# Mutations in a minibinder against endoribonuclease YbeY

A tyrosine on a helix, with hydrophobic neighbours and a group of acidic side chains nearby, marked the binding site on the target, endoribonuclease YbeY from Eggerthellales. The starting design was a minibinder of 91 residues.

Target sequence: MQVNVLIEHGEELVGGFPIEELCTFVMKKMNLPECTDVTVTFVSNERIHELNREYRGIDRPTDVLSFECDNVPFEDEVLDDVEEFELGDTIIATDVALAQTEEYGTTLEEEVTILTIHSLLHLCGYDHIEDDDYEIMHALEEKLMREWNESRA

Starting binder sequence: MSEEERERRREQARRKIRLTRRRLREARENPEELTQVRKSGGKPPNPIPPSIGIRLFALEAMLKPVGDEELRREVEELIREFEELVERVRQ

Here is the predicted structure of the unmutated complex.
Amino acid sequence: MQVNVLIEHGEELVGGFPIEELCTFVMKKMNLPECTDVTVTFVSNERIHELNREYRGIDRPTDVLSFECDNVPFEDEVLDDVEEFELGDTIIATDVALAQTEEYGTTLEEEVTILTIHSLLHLCGYDHIEDDDYEIMHALEEKLMREWNESRA
Amino acid sequence: MSEEERERRREQARRKIRLTRRRLREARENPEELTQVRKSGGKPPNPIPPSIGIRLFALEAMLKPVGDEELRREVEELIREFEELVERVRQ
Repeated sequence: MQVNVLIEHGEELVGGFPIEELCTFVMKKMNLPECTDVTVTFVSNERIHELNREYRGIDRPTDVLSFECDNVPFEDEVLDDVEEFELGDTIIATDVALAQTEEYGTTLEEEVTILTIHSLLHLCGYDHIEDDDYEIMHALEEKLMREWNESRA
Repeated sequence: MSEEERERRREQARRKIRLTRRRLREARENPEELTQVRKSGGKPPNPIPPSIGIRLFALEAMLKPVGDEELRREVEELIREFEELVERVRQ
């Protein structure tokens, strides 16, 4: 697994978080190949606003952006034969995540963990419009959060 | 940053440059696929131009602390090629 953690903004806030381990944990749980490459980038509100406007057409900041690259096929398909697999990019606004801790009563590490897992599932193709699909994704998010916290306790 | 970590980042950047260059070539050869809307009336979830642009942004961030001028110039060339493609698609 290749996890590129890049911190353009908020090194003092997120620099000690185990993002590489978290991404590796999730990608293994999703049965992704060992050659899988993912990038998580922490940015300012201004930067994520620019990216959201330019690439999504939404003129406001957001907490996280997800940009998928290679498609995740069914478990029994050719992924085992791939030499390279790019899952995609996760962009997290450090200061939005920090502000959300007060709203949700979480720590920053918990909030960043939630946003990272959420984004990784989007990169894997979980993002369905139907209510049942949302419940499936949400249940998987909660399961991964629980298992991650237990592995760290 | 250790020299081992700098070399790891160089290897990661070379891999991503190769893959990005391939994707950019594919997009140039089939530009209609970049703008195509699905027949069901929904827009594609992640059109290729945004994903290429984000890859180039990540490459710049990845190389910034490394200071490798040759790799930096390769990324700058890819950025120019991508910007030309986006401009052509807008027309």

All structures and changes in binding described here were predicted by computation, and none was measured. Each trial mutated the incumbent, the best binder up to that point, and its mutations were carried forward only if the variant was superior.

1. N46V replaced a binder loop asparagine that rested against target E68. The mutation was predicted to be harmless but brought no gain. Valine found no lasting partner, and binder R23 left target C69, which suggested that neither contact contributed much.

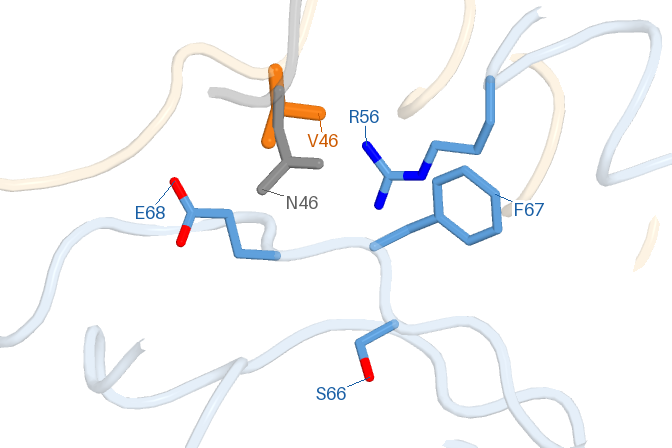
N46V is shown with target R56, F67 and E68, with the old side chain in gray, the new one in orange and target residues in blue. The close-ups each come from a single predicted structure, whose polar contacts are dashed; the description keeps to bonds found in a majority of the models.

2. K16R and L19F altered the binder's first helix, where K16 formed salt bridges with target D37 and E86, and L19 lay against target E84 and E86. The variant was level with the incumbent by the score. In a shifted pose, arginine hydrogen-bonded to target T39 and paired with E86 and D89, while phenylalanine added contact with target D37. Keeping a positive charge beside this acidic surface probably exchanged one set of interactions for a comparable one.

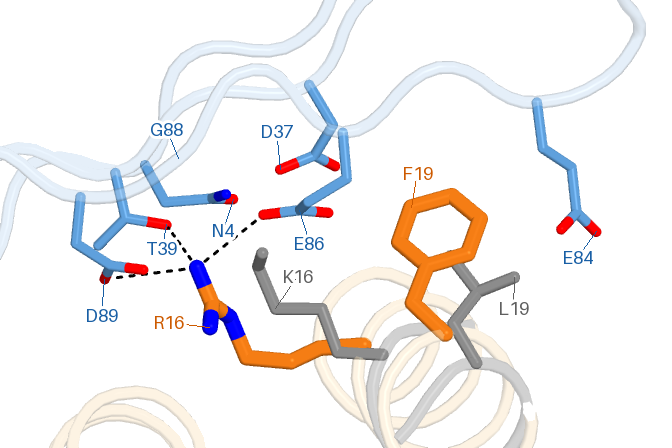
K16R and L19F are shown with target D37, T39, E84, E86 and D89.

3. R15L and R23L removed two charges from the same helix. R15 had paired with target D37 and bonded to the backbone of C35, while R23 had touched target C69 and paired with D70 and E86. Together the mutations were predicted to be harmless. L15 only grazed target Q2, and L23 stayed on C69. The pose moved and binder R22 picked up target D70, perhaps offsetting the lost salt bridges.

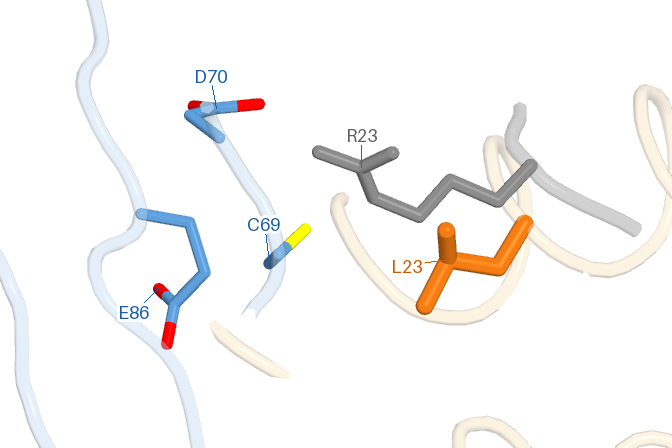
R23L is shown with target C69, D70 and E86.

4. P45Y changed a strand proline with no stable target contact, and F57W enlarged a ring on the binder's third helix that met target E8, T41 and R47. The pair was predicted to be helpful, and the variant became the incumbent. Tryptophan kept those partners and also reached target V43, L51 and I91. Y45 hydrogen-bonded to target E68, and binder K39 to the backbone of target V72 and P73. Broader coverage of hydrophobic surface by the indole was a plausible cause, although the mutations were not tested separately.

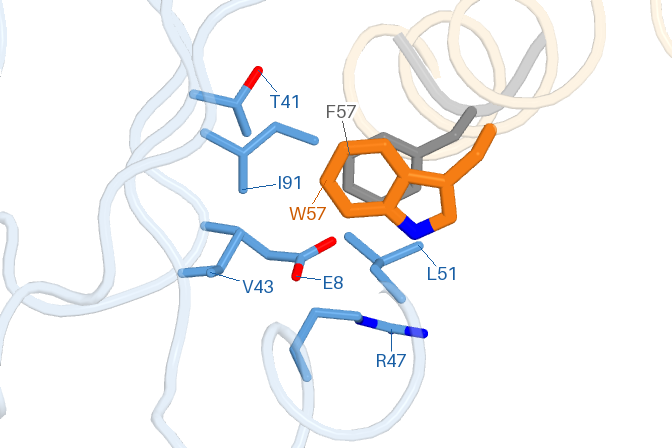
F57W is shown with target E8, T41, V43, R47, L51 and I91.

5. R18D reversed a charge that paired with target E84, and I48A shortened a side chain that only brushed target C69. By the score, the variant was inferior. Neither new residue held a contact, and the binder shifted. Aspartate may have been repelled by the acidic surface, or isoleucine may have supported the binder's own fold.

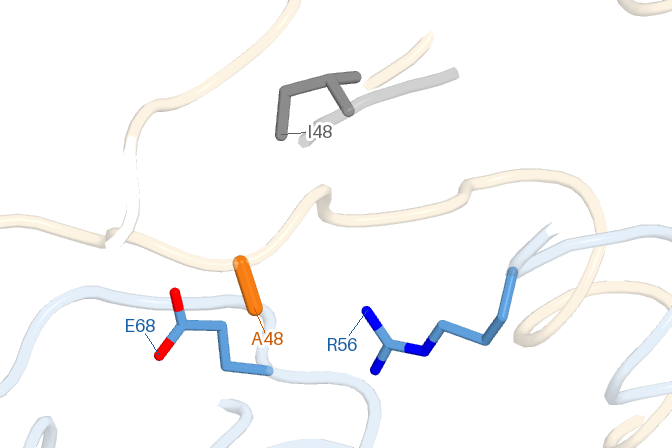
I48A is shown near target R56 and E68, with the old binder laid onto the new pose.

6. K16L and R55F put hydrophobic side chains in place of basic ones that paired with target D37 and E86, respectively. The combination was predicted to be very harmful. No reliable bound arrangement emerged, so new contacts could not be assigned. Loss of the lysine's charge, or a bulky ring crowded against target carboxylates, might have been responsible.

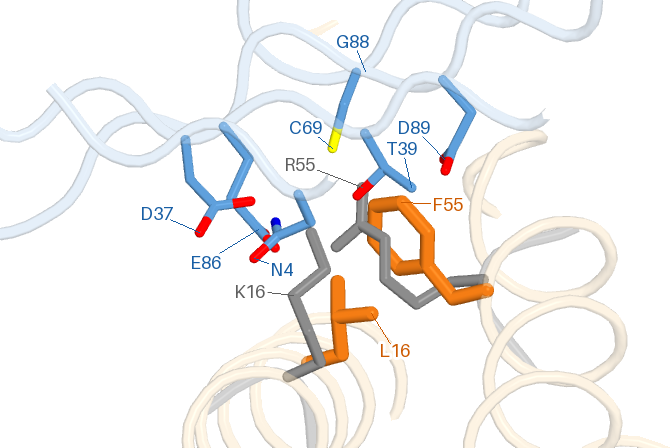
R55F and K16L are shown near target D37, E86 and D89, with the variant laid onto the earlier design's pose.

7. R38M removed a salt bridge between the binder's first strand and target E68. The score was essentially unchanged. Methionine made no persistent contact, and binder K39 lost its bonds to target V72 and P73, while binder K16 gained a salt bridge with target E86. These strand contacts therefore appeared dispensable or easily compensated.

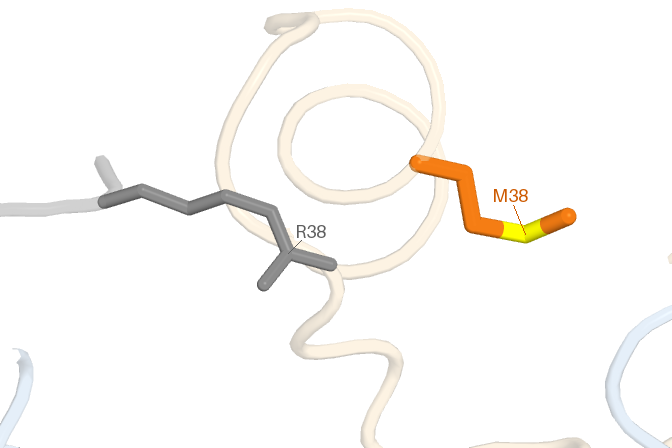
R38M is shown with the old binder laid onto the new pose and no target residue near enough to draw.

8. K39E reversed the charge of a lysine that lay along target V72 to F74 and C124 to Y126. I54K introduced a charge where isoleucine sat against target Y55, F67, D89 and I91. This variant was far inferior by the score, and its placement on the target was uncertain. Burying lysine in a largely hydrophobic patch was a likely cost, though K39E could also have contributed.

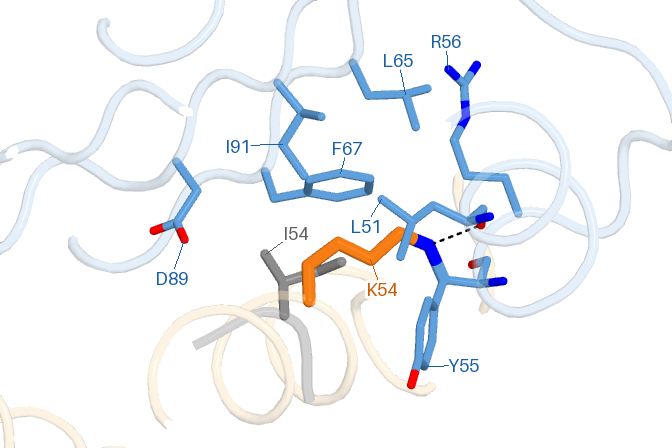
I54K is shown with target L51, Y55, F67, D89 and I91.

9. S40I replaced a serine that hydrogen-bonded to target D127, and W57P replaced the tryptophan spanning target V43, R47, L51, I91 and their neighbours. The mutations were predicted to be harmful. The pose changed, I40 made only glancing contact with target E68, and P57 had no steady partner. Removal of the large ring probably uncovered hydrophobic surface, and proline may also have distorted the helix.

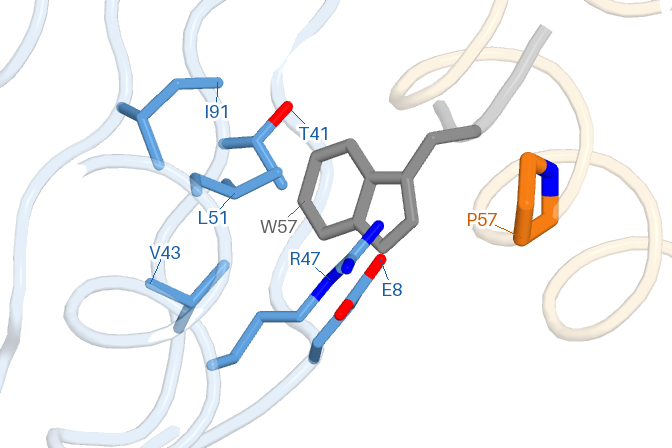
W57P is shown with target E8, T41, V43, R47, L51 and I91.

10. A61L enlarged an alanine on the third helix that touched target E8. This single mutation was predicted to be very helpful and was carried forward. Leucine retained E8 and reached target L6, while binder M62 gained contact with target N4. The longer side chain apparently filled space over the target's strand that alanine had left open. The gain came despite the loss of the binder's R38 salt bridge and of K39's bonds to target V72 and P73.

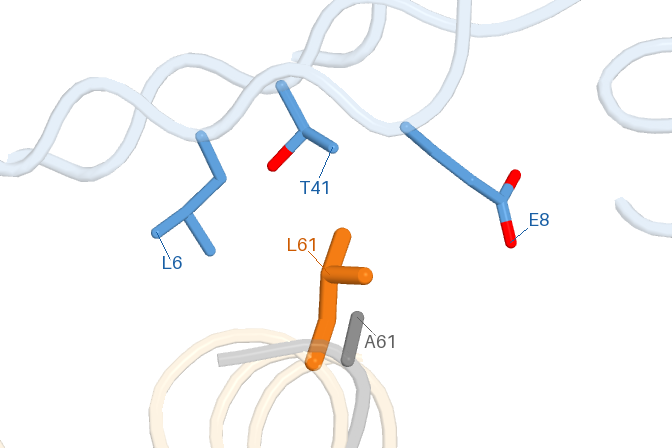
A61L is shown with target L6, E8 and T41.

11. Y45Q replaced a tyrosine that by now lay against target R56 and hydrogen-bonded to it, and I54Q replaced the isoleucine on target Y55, F67, D89 and I91. The score placed the variant far below the incumbent. Q45 had no lasting contact, Q54 lost target Y55, and binder W57 lost target L51. Even an uncharged polar group seemed poorly suited to the hydrophobic patch, although losing the tyrosine may have shared the blame.

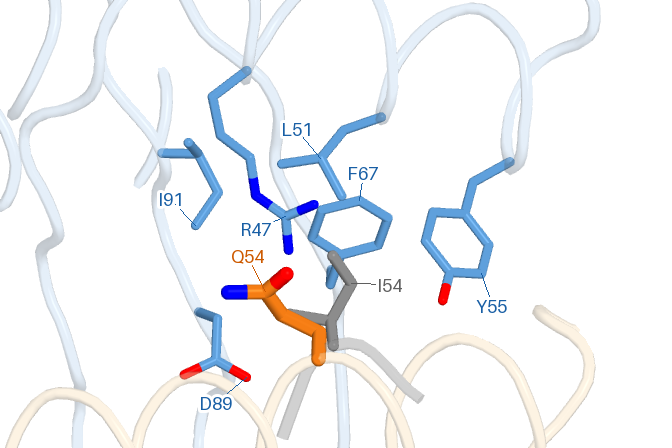
I54Q is shown with target L51, Y55, F67, D89 and I91.

12. P50A and R55S altered the third helix, where proline rested on target Y55 and F67, and arginine paired with target E86 and D89. The variant was far superior by the score and became the incumbent. A50 kept the proline's partners, whereas S55 only skimmed target C69, E86 and D89. Binder K16 switched from target D37 to D89, binder R22 switched from target E86 to D70, and binder R9 bonded to the backbone of target V5. Serine may have relieved crowding among the basic residues, or alanine may have let the helix settle better; the trial did not separate these effects.

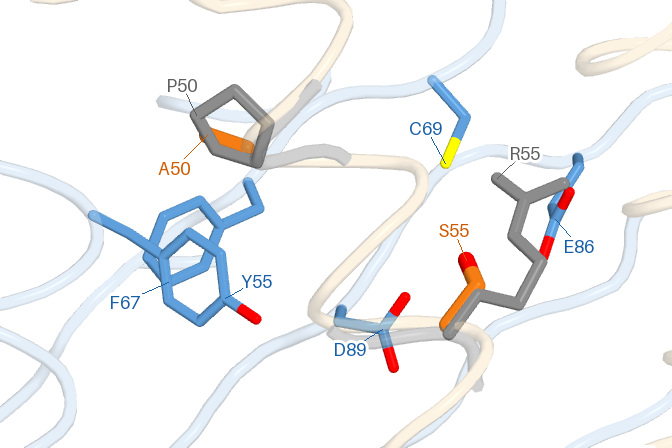
R55S and P50A are shown with target Y55, F67, C69, E86 and D89.

13. L19Q changed a leucine lying on target D37, E84 and E86, and I54K changed the isoleucine that now contacted target L51, Y55, F67, D89 and I91. The pair was predicted to be strongly harmful. Q19 hydrogen-bonded to target D37, and K54 formed a salt bridge with target D89 but lost L51 and Y55. The new polar bonds apparently could not repay the lost hydrophobic packing, in agreement with trials 8 and 11.

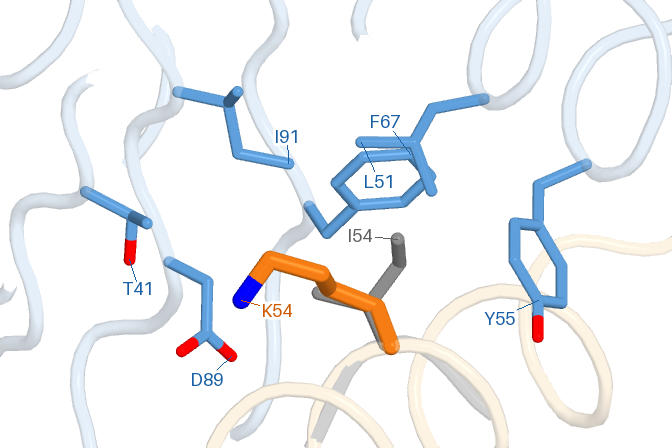
I54K is shown with target T41, L51, Y55, F67, D89 and I91.

14. L19A trimmed the same leucine, and R23E reversed the charge of an arginine that touched target C69 and paired with E86. The changes were predicted to be harmless, and the incumbent stayed. A19 still touched target E86 and bonded to E84 through its own backbone, while E23 remained on target C69. As in trials 2 and 3, these positions appeared tolerant.

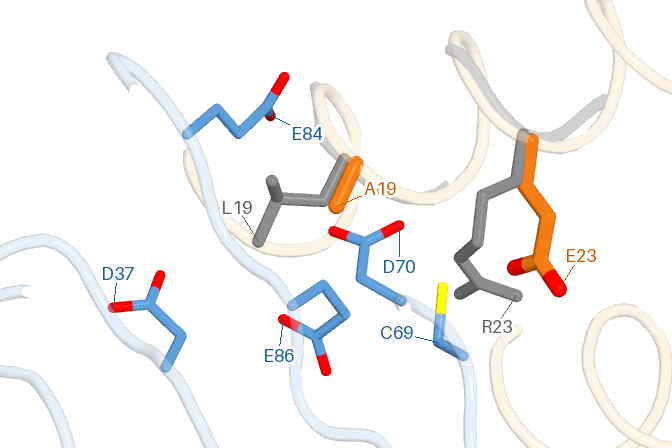
L19A and R23E are shown with target D37, C69, D70, E84 and E86.

15. Q12M replaced a glutamine resting on target N4, and Y45I replaced the tyrosine on target R56. The result was inferior by the score. M12 kept the contact with N4, but I45 had no stable partner, and binder R9, R22 and K43 lost contacts with target V5, E84 and G57, respectively. An aromatic ring may suit the target arginine better than a branched aliphatic group, although an effect of Q12M could not be excluded.

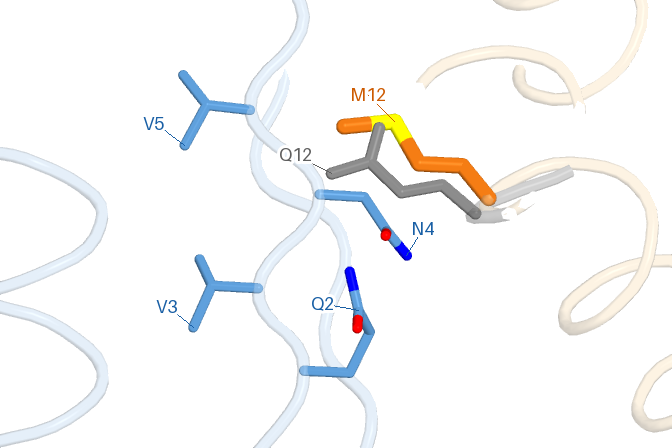
Q12M is shown with target Q2, V3, N4 and V5.

The best design came from trial 12 and carried P45Y, P50A, R55S, F57W and A61L. It was far superior to the start by the score, and its interface was predicted with confidence.

Final binder sequence: MSEEERERRREQARRKIRLTRRRLREARENPEELTQVRKSGGKPYNPIPASIGISLWALELMLKPVGDEELRREVEELIREFEELVERVRQ

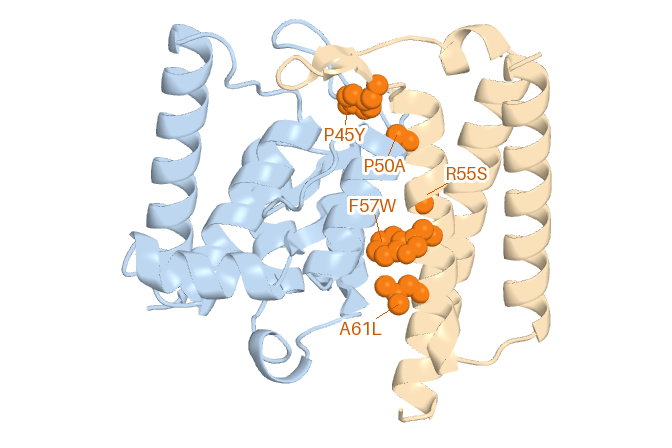
The final complex is shown with the target in pale blue, the binder in pale orange and the side chains that differ from the start as orange spheres.

Overall, the predictions favored a binder whose third helix presented a broad hydrophobic face: isoleucine at 54 against target Y55, F67 and I91, tryptophan at 57 across target V43, R47 and L51, and leucine at 61 on target L6. Only the leucine's benefit was isolated by a single mutation. Small residues at binder positions 50 and 55 were favored as a pair, and tyrosine at 45 appeared useful beside target R56.

Along the first helix, the favored design faced the target's acidic surface with basic residues. Variants that removed the positive charge at binder position 16 or 18 fared worse, though each carried a second mutation, whereas positions 15, 19, 23, 38 and 46 tolerated the changes tried. The predictions argued most consistently against polar or charged residues at 54 and, on thinner evidence, against proline at 57, an acid at 18, and leucine at 16 combined with a bulky ring at 55.